# Fitting a nanobody to excinuclease ABC subunit C

The site on Sphingomonas excinuclease ABC subunit C, a DNA repair protein, posed a mixed chemical problem. Two tryptophans, two alanines and a leucine shared a largely helical surface with several arginines and glutamates. A binder had to cover nonpolar groups while accommodating charged neighbours that are costly to strip of water.

Target sequence: MPAKAGTSGEEGPHLPGWTYIMTNKPRGVLYIGVTAALNQRVQQHREGKGSSFCARYNLTRLVLAEPHDSIDDAIVREKRLKEWRRAWKIALIEETNPEWRDLFGEVWE

Starting nanobody (VHH) sequence: QVQLQESGGGLVQAGGSLRLSCAASGNIFSSDPMGWYRQAPGKERELVASILLSVFKYYADSVKGRFTISRDNAKNTVYLQMNSLKPEDTAVYYCAATPDPDSDTGRFDTNKPFYWGQGTQVTVSS

The two are predicted to dock like this:
């Protein structure tokens, strides 16, 4: 990426955000989250520090990561996905990640 | 805000085929429900077909076996392949989309955000 094209900083409340899904195994327990800092947040989950739910079920595998232009859009998406039926969440993951690979380290912010 | 652009309508003889396309842009995901309504003269608008993700499809009884809905996630576009067309299929066809599917059916809920295209005329002559 050209340095001159990337010299402007990002503004505060309009920073990009992520909606993501953690699991313990293919078609396992699902956790839907939102963050402005995906790699840092997923690392917290992998260390058992992300949430008590994720720690209890050992949800350390990142299986979906959706970027958004703003964190507010990511929050709206997260709330909607939480109301989806389980079968729909599984199909969403499998459309881009049919092998349920851990995406940590493959998604760049 | 969501924008829907339809194409593919026209005049066709009975027994013929048409393929409608609808491209979506704006704050909606390619995984979100899209579909097609139609409204014939003097009739109420009816849901013809819808798709959630790539796999959860619905068809009205009047079109089952003749119409096929599909989507291309890379283009964020949904298609309606209409085969064995009958004069009764004559209508304005409207693309529809929602970022918030009905939690029971996975289709459209008019009490939630819901977007329409401008419509495309399909006329089937006998």
């Amino acid at each position: 990426m050209p340095a001159k094209a990337g010299t402007s900083g990002e503004e505060g409340p309009h920073l990009p955000g992520w909606t993501y899904i953690m699991t313990n195994k293919p078609r396992g327990v699902l956790y839907i989250g939102v963050t402005a800092a995906l790699n840092q947040r997923v690392q917290q989950h992998r260390e058992g520090k992300g949430s008590s739910f994720c720690a209890r079920y050992n949800l350390t595998r990142l299986v979906l990561a959706e970027p958004h232009d703003s964190i507010d859009d990511a929050i709206v998406r997260e709330k909607r996905l939480k109301e989806w039926r389980r079968a729909w969440k599984i199909a969403l993951i499998e459309e881009t990640n049919p092998e349920w690979r851990d995406l940590f380290g493959e998604v760049w912010e | 805000q969501v924008q829907l652009q339809e194409s593919g309508g026209g005049l066709v003889q009975a027994g013929g085929s048409l393929r409608l396309s609808c491209a979506a842009s704006g704050n909606i995901f390619s995984s979100d429900p899209m579909g097609w309504y139609r409204q014939a003269p003097g009739k109420e608008r009816e849901l013809v077909a819808s798709i959630l993700l790539s796999v959860f499809k619905y068809y009205a009884d009047s079109v089952k076996g003749r119409f096929t809905i599909s989507r291309d996630n890379a283009k964020n576009t949904v298609y309606l392949q209409m085969n064995s067309l009958k004069p009764e299929d004559t209508a304005v066809y409207y693309c529809a989309a929602t970022p918030d599917p009905d939690s029971d059916t996975g289709r459209f809920d008019t009490n939630k955000p819901f977007y329409w295209g401008q419509g495309t005329q399909v006329t089937v002559s006998s």

Numbering is sequential along each chain and follows no antibody scheme. All structures and outcomes here were computed, and none was measured in an experiment. A script chose the replacements, and each design was compared with the parent sequence, meaning the best one up to that point.

## 1. F56S and D104E

With F56S in CDR2 and D104E in CDR3, predicted affinity fell sharply. The binder's Phe56 had rested against target Trp88 and Ala91, whereas its Asp104 only grazed target Arg85. The variant could not be placed reliably, so its contacts were unknown. Losing an aromatic ring from a nonpolar patch seemed a likelier cause than lengthening a peripheral acid, although the replacements were not separated.

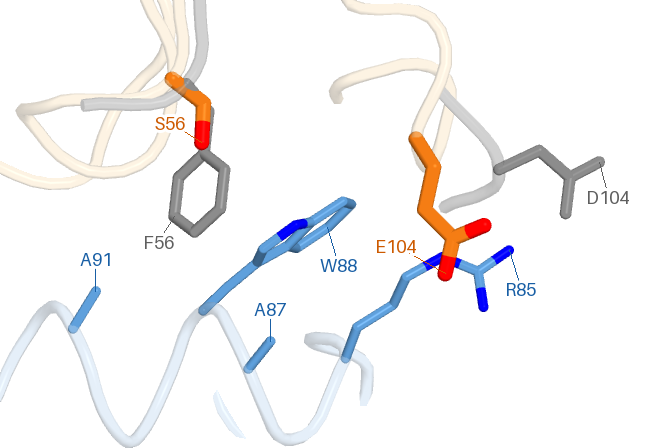
F56S and D104E laid onto the parent's pose, with old side chains in gray, new ones in orange, and target Arg85, Ala87, Trp88 and Ala91 in blue. Only one of the repeated predictions is pictured each time, with dashes for its possible hydrogen bonds; the text goes by what most predictions agree on, which may be fewer bonds.

## 2. S54R and S103G

S54R in CDR2 was paired with S103G in CDR3, and the modelled interface deteriorated greatly. Binder Ser54 had made two hydrogen bonds to target Glu95, one involving backbone, and binder Ser103 had made a backbone hydrogen bond to target Arg85. No dependable pose emerged. Arginine complements glutamate in charge but may have been too long for this close arrangement, while glycine may have loosened CDR3.

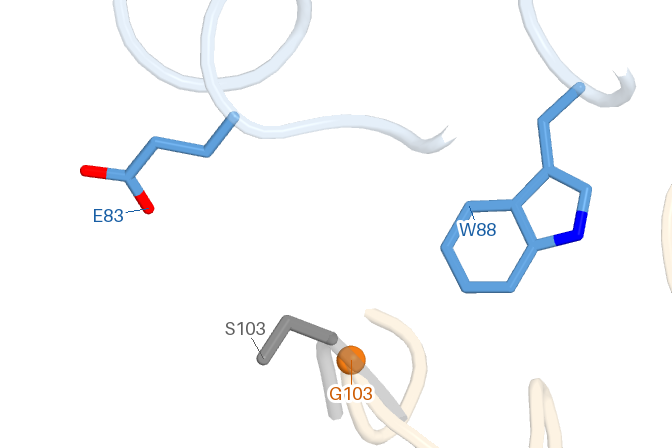
S103G beside target Glu83 and Trp88.

## 3. F29H, P33L and S54T

F29H and P33L in CDR1, together with S54T in CDR2, improved the modelled interface, and this design became the parent sequence. Thr54 kept both hydrogen bonds to target Glu95, consistent with threonine retaining serine's hydroxyl. His29 lay against target Arg77 but lacked the phenylalanine's contact with target His68. Position 33 made no lasting contact before or after.

Elsewhere, binder Ser31 gained packing against target Trp84 as binder Pro101 lost it, and the salt bridge from binder Asp32 to target Arg77 disappeared. These mixed changes did not explain the gain or single out one replacement.

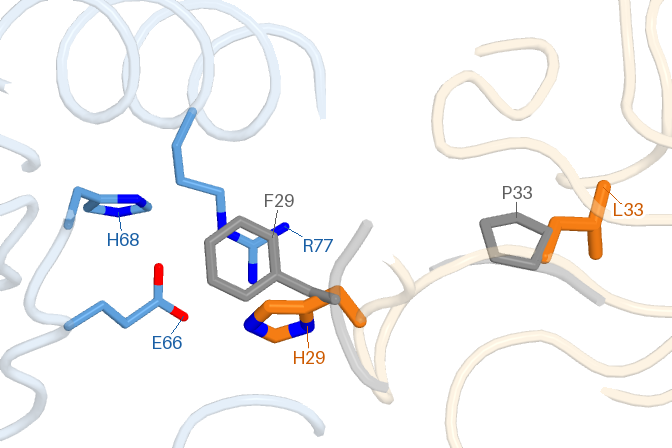
F29H and P33L with target Glu66, His68 and Arg77.

## 4. L53T and P101A

After L53T in CDR2 and P101A in CDR3, predicted affinity fell. Leu53 had reached across target Trp84, Trp88, Ala91, Leu92 and Glu95, of which threonine retained only Trp84. Ala101 lost the proline's faint contact with the two tryptophans, and binder Ser31 also left Trp84. New hydrogen bonds from binder His29 to target Glu66 and Arg77 did not make up the difference. The shorter, more polar residue at 53 probably left the hydrophobic patch poorly covered, though P101A may have contributed.

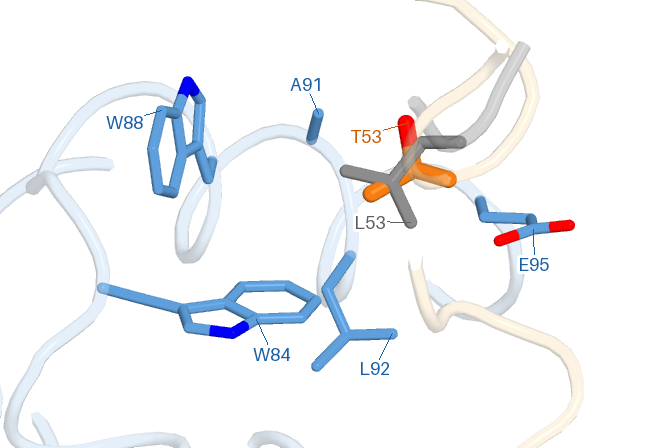
L53T among target Trp84, Trp88, Ala91, Leu92 and Glu95.

## 5. S31D and D100G

Combining S31D in CDR1 with D100G in CDR3 caused a steep fall in predicted affinity. In the parent sequence, Ser31 hydrogen-bonded to target Arg77 and touched target Trp84, while Asp100 formed a salt bridge with target Arg80. An aspartate at 31 might in principle have paired with Arg77, but the variant had no trustworthy pose in which to check this. Either replacement could have removed a useful polar contact.

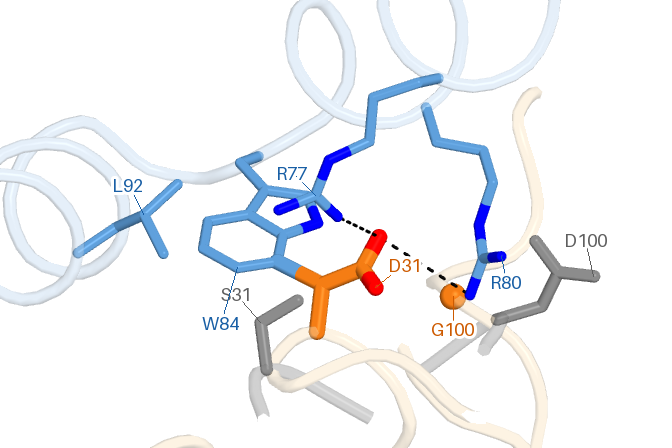
S31D and D100G with target Arg77, Arg80, Trp84 and Leu92.

## 6. D100G

When D100G was made alone, the modelled interface deteriorated severely. The salt bridge to target Arg80 vanished, and glycine only brushed that residue and target Trp84. Nearby in CDR3, Pro99 came away from Arg80 and Asp104 lost a backbone hydrogen bond to target Arg85, although binder Pro101 and Phe108 gained packing on the target tryptophans. D100G was therefore harmful without S31D, perhaps because a side chain engaging Arg80 helped to position the whole loop.

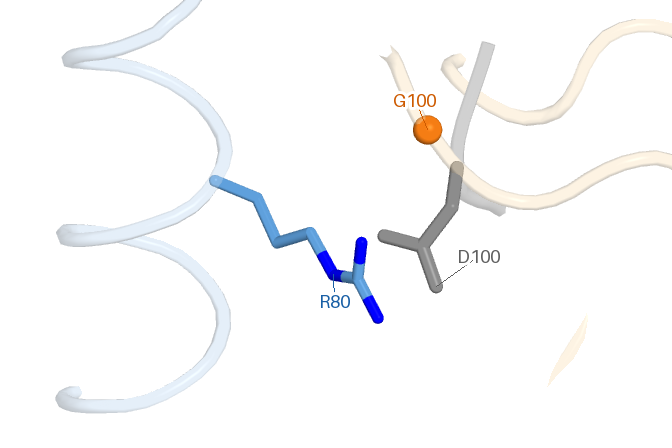
D100G opposite target Arg80.

## 7. D100K and G106F

The CDR3 replacements D100K and G106F lowered predicted affinity by a wide margin. Lys100 had no stable target contact in place of the salt bridge, while Phe106 settled against target Trp88, which glycine had scarcely reached. A positive side chain is a poor partner for target Arg80, and this plausibly outweighed any benefit from the new ring. The effect of G106F alone remained unknown.

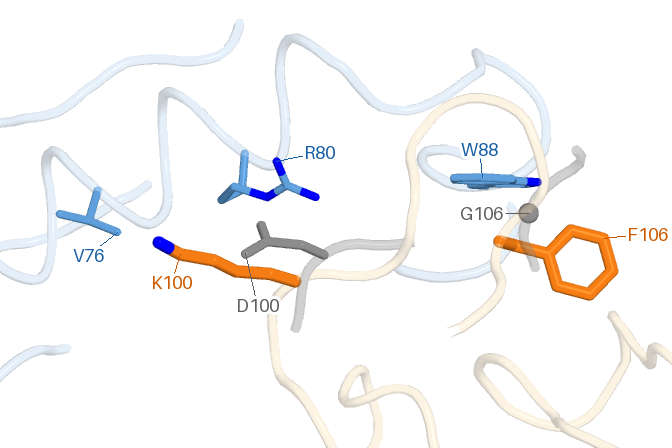
D100K and G106F with target Val76, Arg80 and Trp88.

## 8. T98S and S103T

With T98S and S103T, both in CDR3, predicted affinity rose, and the pair was carried forward. Ser103 had only skimmed target Glu83, Arg85 and Trp88 in the parent sequence. Thr103 packed against Glu83 and Trp88 and made a backbone hydrogen bond to Arg85. Binder His29 also gained a hydrogen bond to target Glu66.

Threonine's extra methyl group may have filled a gap and steadied the loop. Position 98 had no persistent target contact in either form, but an indirect contribution could not be excluded.

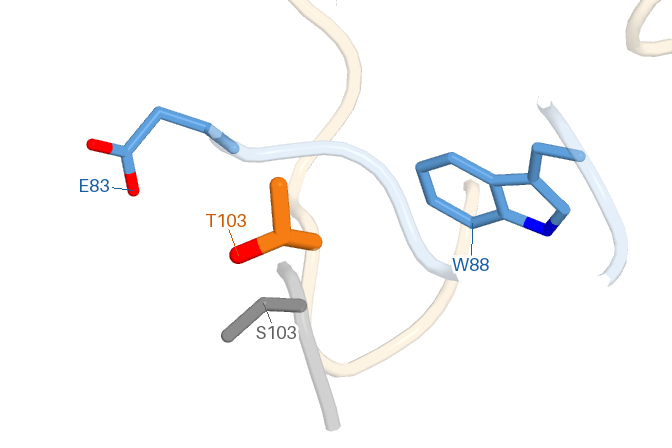
S103T next to target Glu83 and Trp88.

## 9. V55A and P101E

V55A in CDR2 and P101E in CDR3 produced a large deterioration in the modelled interface. Val55 had been in marginal contact with target Ala91, and Pro101 had leaned on target Trp88. The variant lacked a reliable pose. Exchanging a rigid, nonpolar ring for a flexible carboxylate beside tryptophan was a plausible cause, though the valine might also have supported the shape of CDR2.

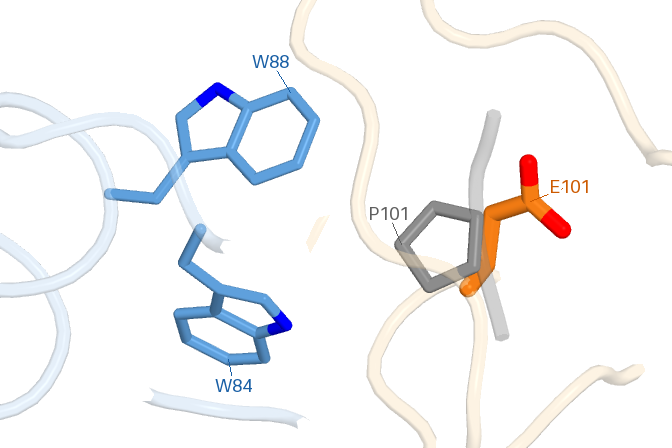
P101E laid onto the parent's pose, with target Trp84 and Trp88.

## 10. D100Y

D100Y in CDR3 left predicted affinity about level and was not retained. Tyrosine kept the packing against target Arg80 and exchanged the salt bridge for a hydrogen bond. The pose shifted, and binder His29 lost its hydrogen bond to target Glu66. Set beside the glycine and lysine results, this suggested that position 100 needed to engage Arg80 but could do so without a negative charge.

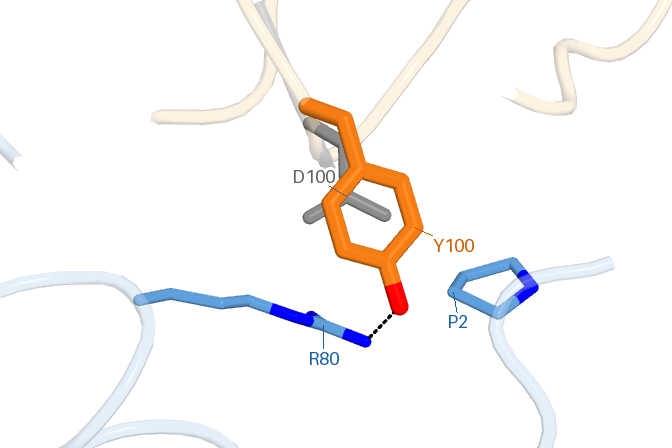
D100Y with target Pro2 and Arg80.

## 11. D100N and D104K

Under D100N and D104K in CDR3, the modelled interface neither improved nor deteriorated appreciably, so the parent sequence stood. Asn100 hydrogen-bonded to target Arg80 in place of the aspartate's packing and salt bridge, again suggesting that a neutral partner could serve. Lys104 preserved the backbone hydrogen bond to target Arg85. The charge reversal was probably tolerated because that bond depended little on the side chain.

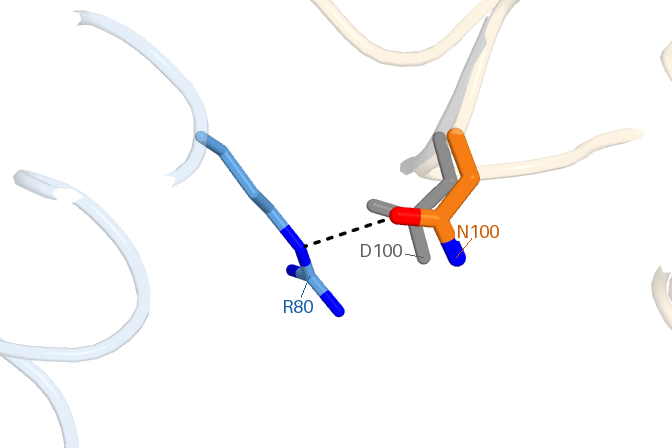
D100N facing target Arg80.

## 12. T54Y

The single CDR2 replacement T54Y reduced predicted affinity. Tyrosine lay against target Ala91 and Glu95 but gave up both of threonine's hydrogen bonds to the glutamate, and neighbouring binder Leu53 lost its contact with Glu95 too. Tyrosine carries its hydroxyl much farther from the backbone, so it probably could not reproduce the compact geometry available to serine and threonine.

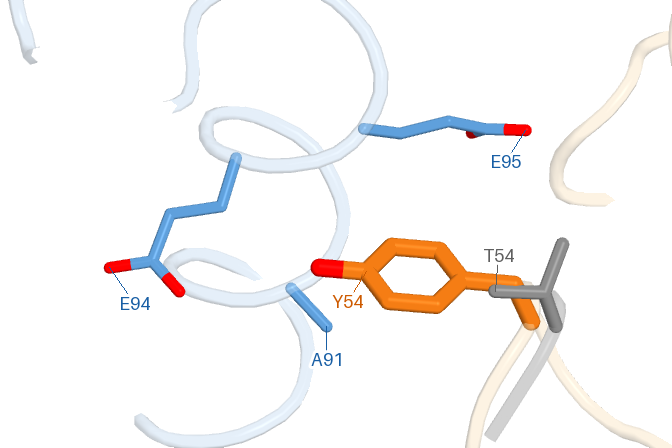
T54Y near target Ala91, Glu94 and Glu95.

## 13. D104Y

D104Y in CDR3 made no clear difference to predicted affinity and was set aside. Tyr104 formed the same backbone hydrogen bond to target Arg85 as aspartate had. Acidic, basic and aromatic residues had now all supported this bond, which suggested that the path of the main chain mattered more here than side-chain chemistry.

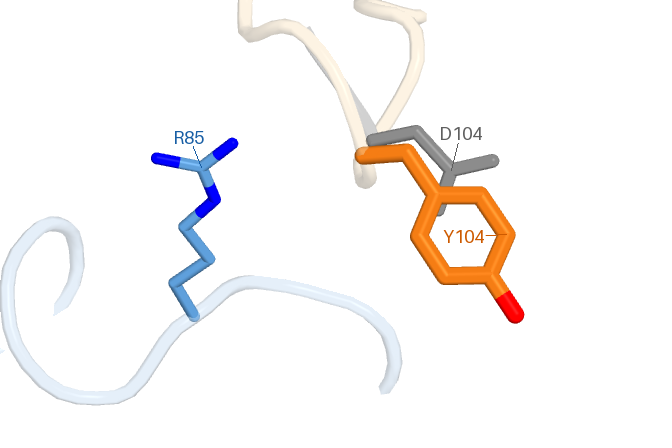
D104Y alongside target Arg85.

## 14. S31Y

S31Y in CDR1 improved the modelled interface and entered the parent sequence. Serine had hydrogen-bonded to target Arg77 and touched target Trp84, yet tyrosine made no sustained target contact. The pose shifted, restoring the salt bridge between binder Asp32 and Arg77. Binder His29 now packed against target Glu66 and His68 instead of hydrogen-bonding to Glu66, while binder Leu53 lost contact with target Trp88. The benefit thus appeared indirect, possibly arising from a better seating of the rest of CDR1.

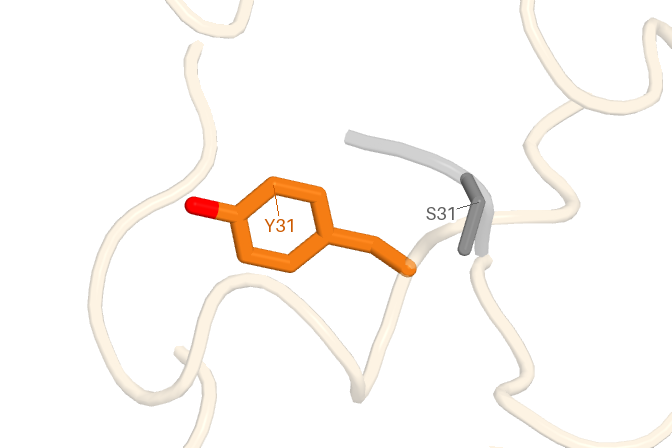
S31Y with the old binder laid onto the new pose and no target residue near enough to draw.

## 15. L53H, F56L and G106L

L53H and F56L in CDR2 were combined with G106L in CDR3, and predicted affinity dropped heavily. Leu53 had covered target Trp84, Ala91 and Leu92, and Phe56 had covered target Ala87, Trp88 and Ala91. Gly106 had hardly met Trp88. No credible pose was obtained. A polar imidazole and the loss of a phenyl ring may together have spoiled the hydrophobic packing, but the three effects could not be disentangled.

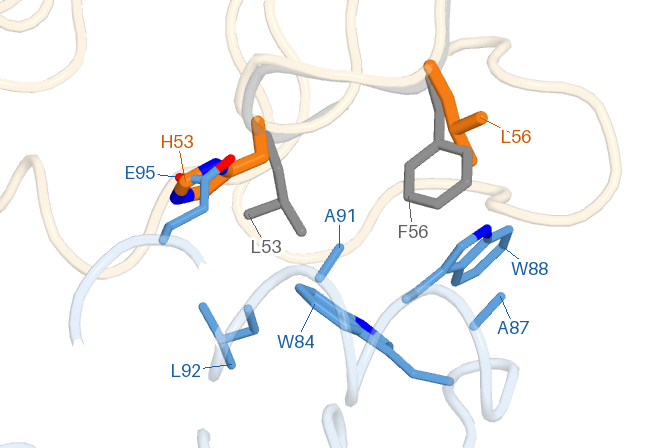
L53H and F56L laid onto the parent's pose, with target Trp84, Ala87, Trp88, Ala91, Leu92 and Glu95.

## 16. V55F

With V55F in CDR2, the modelled interface deteriorated markedly. Valine had made only glancing contact with target Ala91. Phenylalanine packed against target Glu95, and the hydrogen bond from binder framework residue Asn73 to that glutamate was lost. As with T54Y, an aromatic ring seemed to have gained contact at the expense of the carboxylate's polar partners.

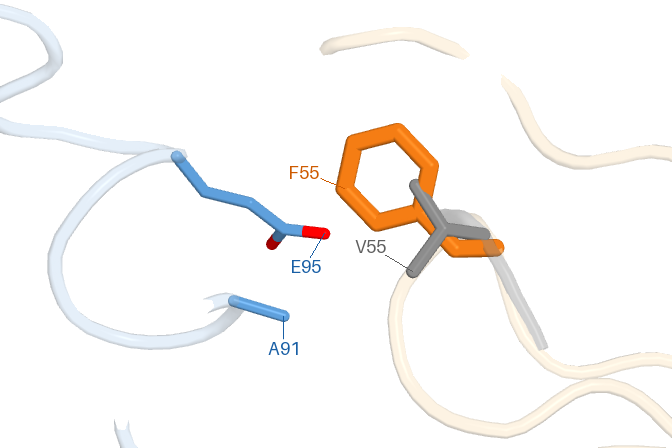
V55F beside target Ala91 and Glu95.

## 17. H29Y and D100Y

H29Y in CDR1 and D100Y in CDR3 raised predicted affinity, and both were kept. Tyr29 preserved histidine's packing against target Glu66, His68 and Arg77 and added a hydrogen bond to the backbone of target Pro67. Tyr100 packed against target Arg80, as did Asp100, which had no salt bridge in this parent sequence. Binder Thr103 lost its contact with target Glu83.

The new hydrogen bond offered a plausible explanation, given that D100Y had been neutral earlier. That comparison used a different parent sequence, however, so the gain could not be assigned to H29Y alone.

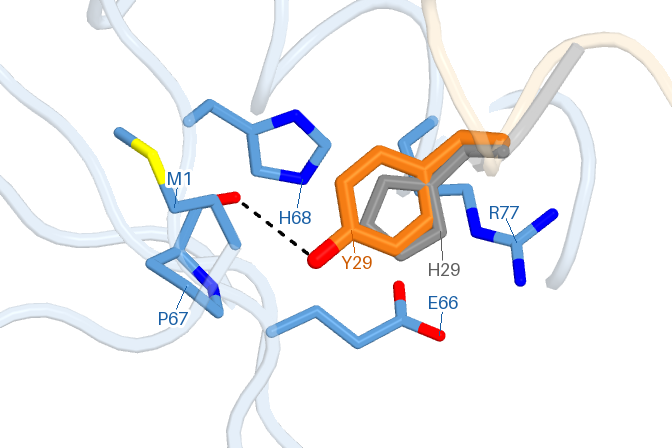
H29Y with target Met1, Glu66, Pro67, His68 and Arg77.

## What the predictions favored

Design 17 was the best overall, with a confidently modelled interface that was greatly improved over the start. It differed from the starting nanobody by F29Y, S31Y, P33L, S54T, T98S, D100Y and S103T.

Final sequence: QVQLQESGGGLVQAGGSLRLSCAASGNIYSYDLMGWYRQAPGKERELVASILLTVFKYYADSVKGRFTISRDNAKNTVYLQMNSLKPEDTAVYYCAASPYPDTDTGRFDTNKPFYWGQGTQVTVSS

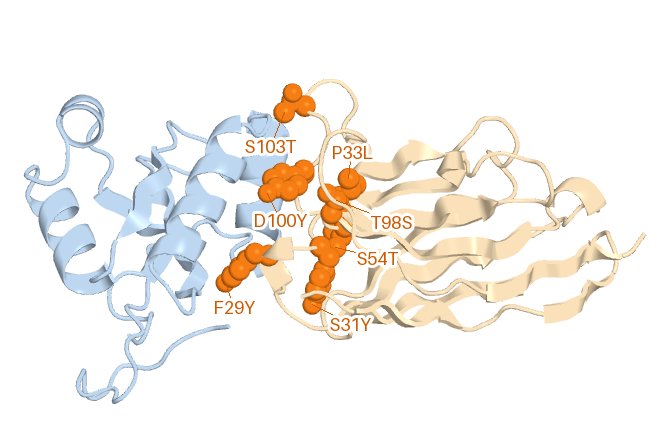
The whole final complex, with the target in pale blue, the binder in pale orange and side chains that differ from the start as orange spheres.

The predictions favored nonpolar cover for target Trp84, Ala87, Trp88, Ala91 and Leu92, supplied by binder Leu52, Leu53, Phe56 and Pro101. Beside this patch, target Glu95 was best served by a short hydroxyl side chain at binder position 54, supported by framework Asn73.

In CDR1, the preferred arrangement had Tyr29 packing on target Glu66, His68 and Arg77 while bonding to the target backbone, and Asp32 pairing with Arg77. Binder Tyr31 appeared to help indirectly. In CDR3, aspartate, asparagine or tyrosine at 100 could engage target Arg80 alongside binder Pro99. Binder positions 103 and 104 held target Arg85 through backbone hydrogen bonds, with threonine retained at 103 and varied side chains tolerated at 104.

The predictions disfavored aromatic bulk at binder positions 54 and 55 and glycine at 100. Evidence from combined replacements also argued against lysine at 100, arginine at 54, and polar residues at 53, 56 or 101. Overall, they favored keeping the target's tryptophans covered without displacing the polar partners of the charges around them.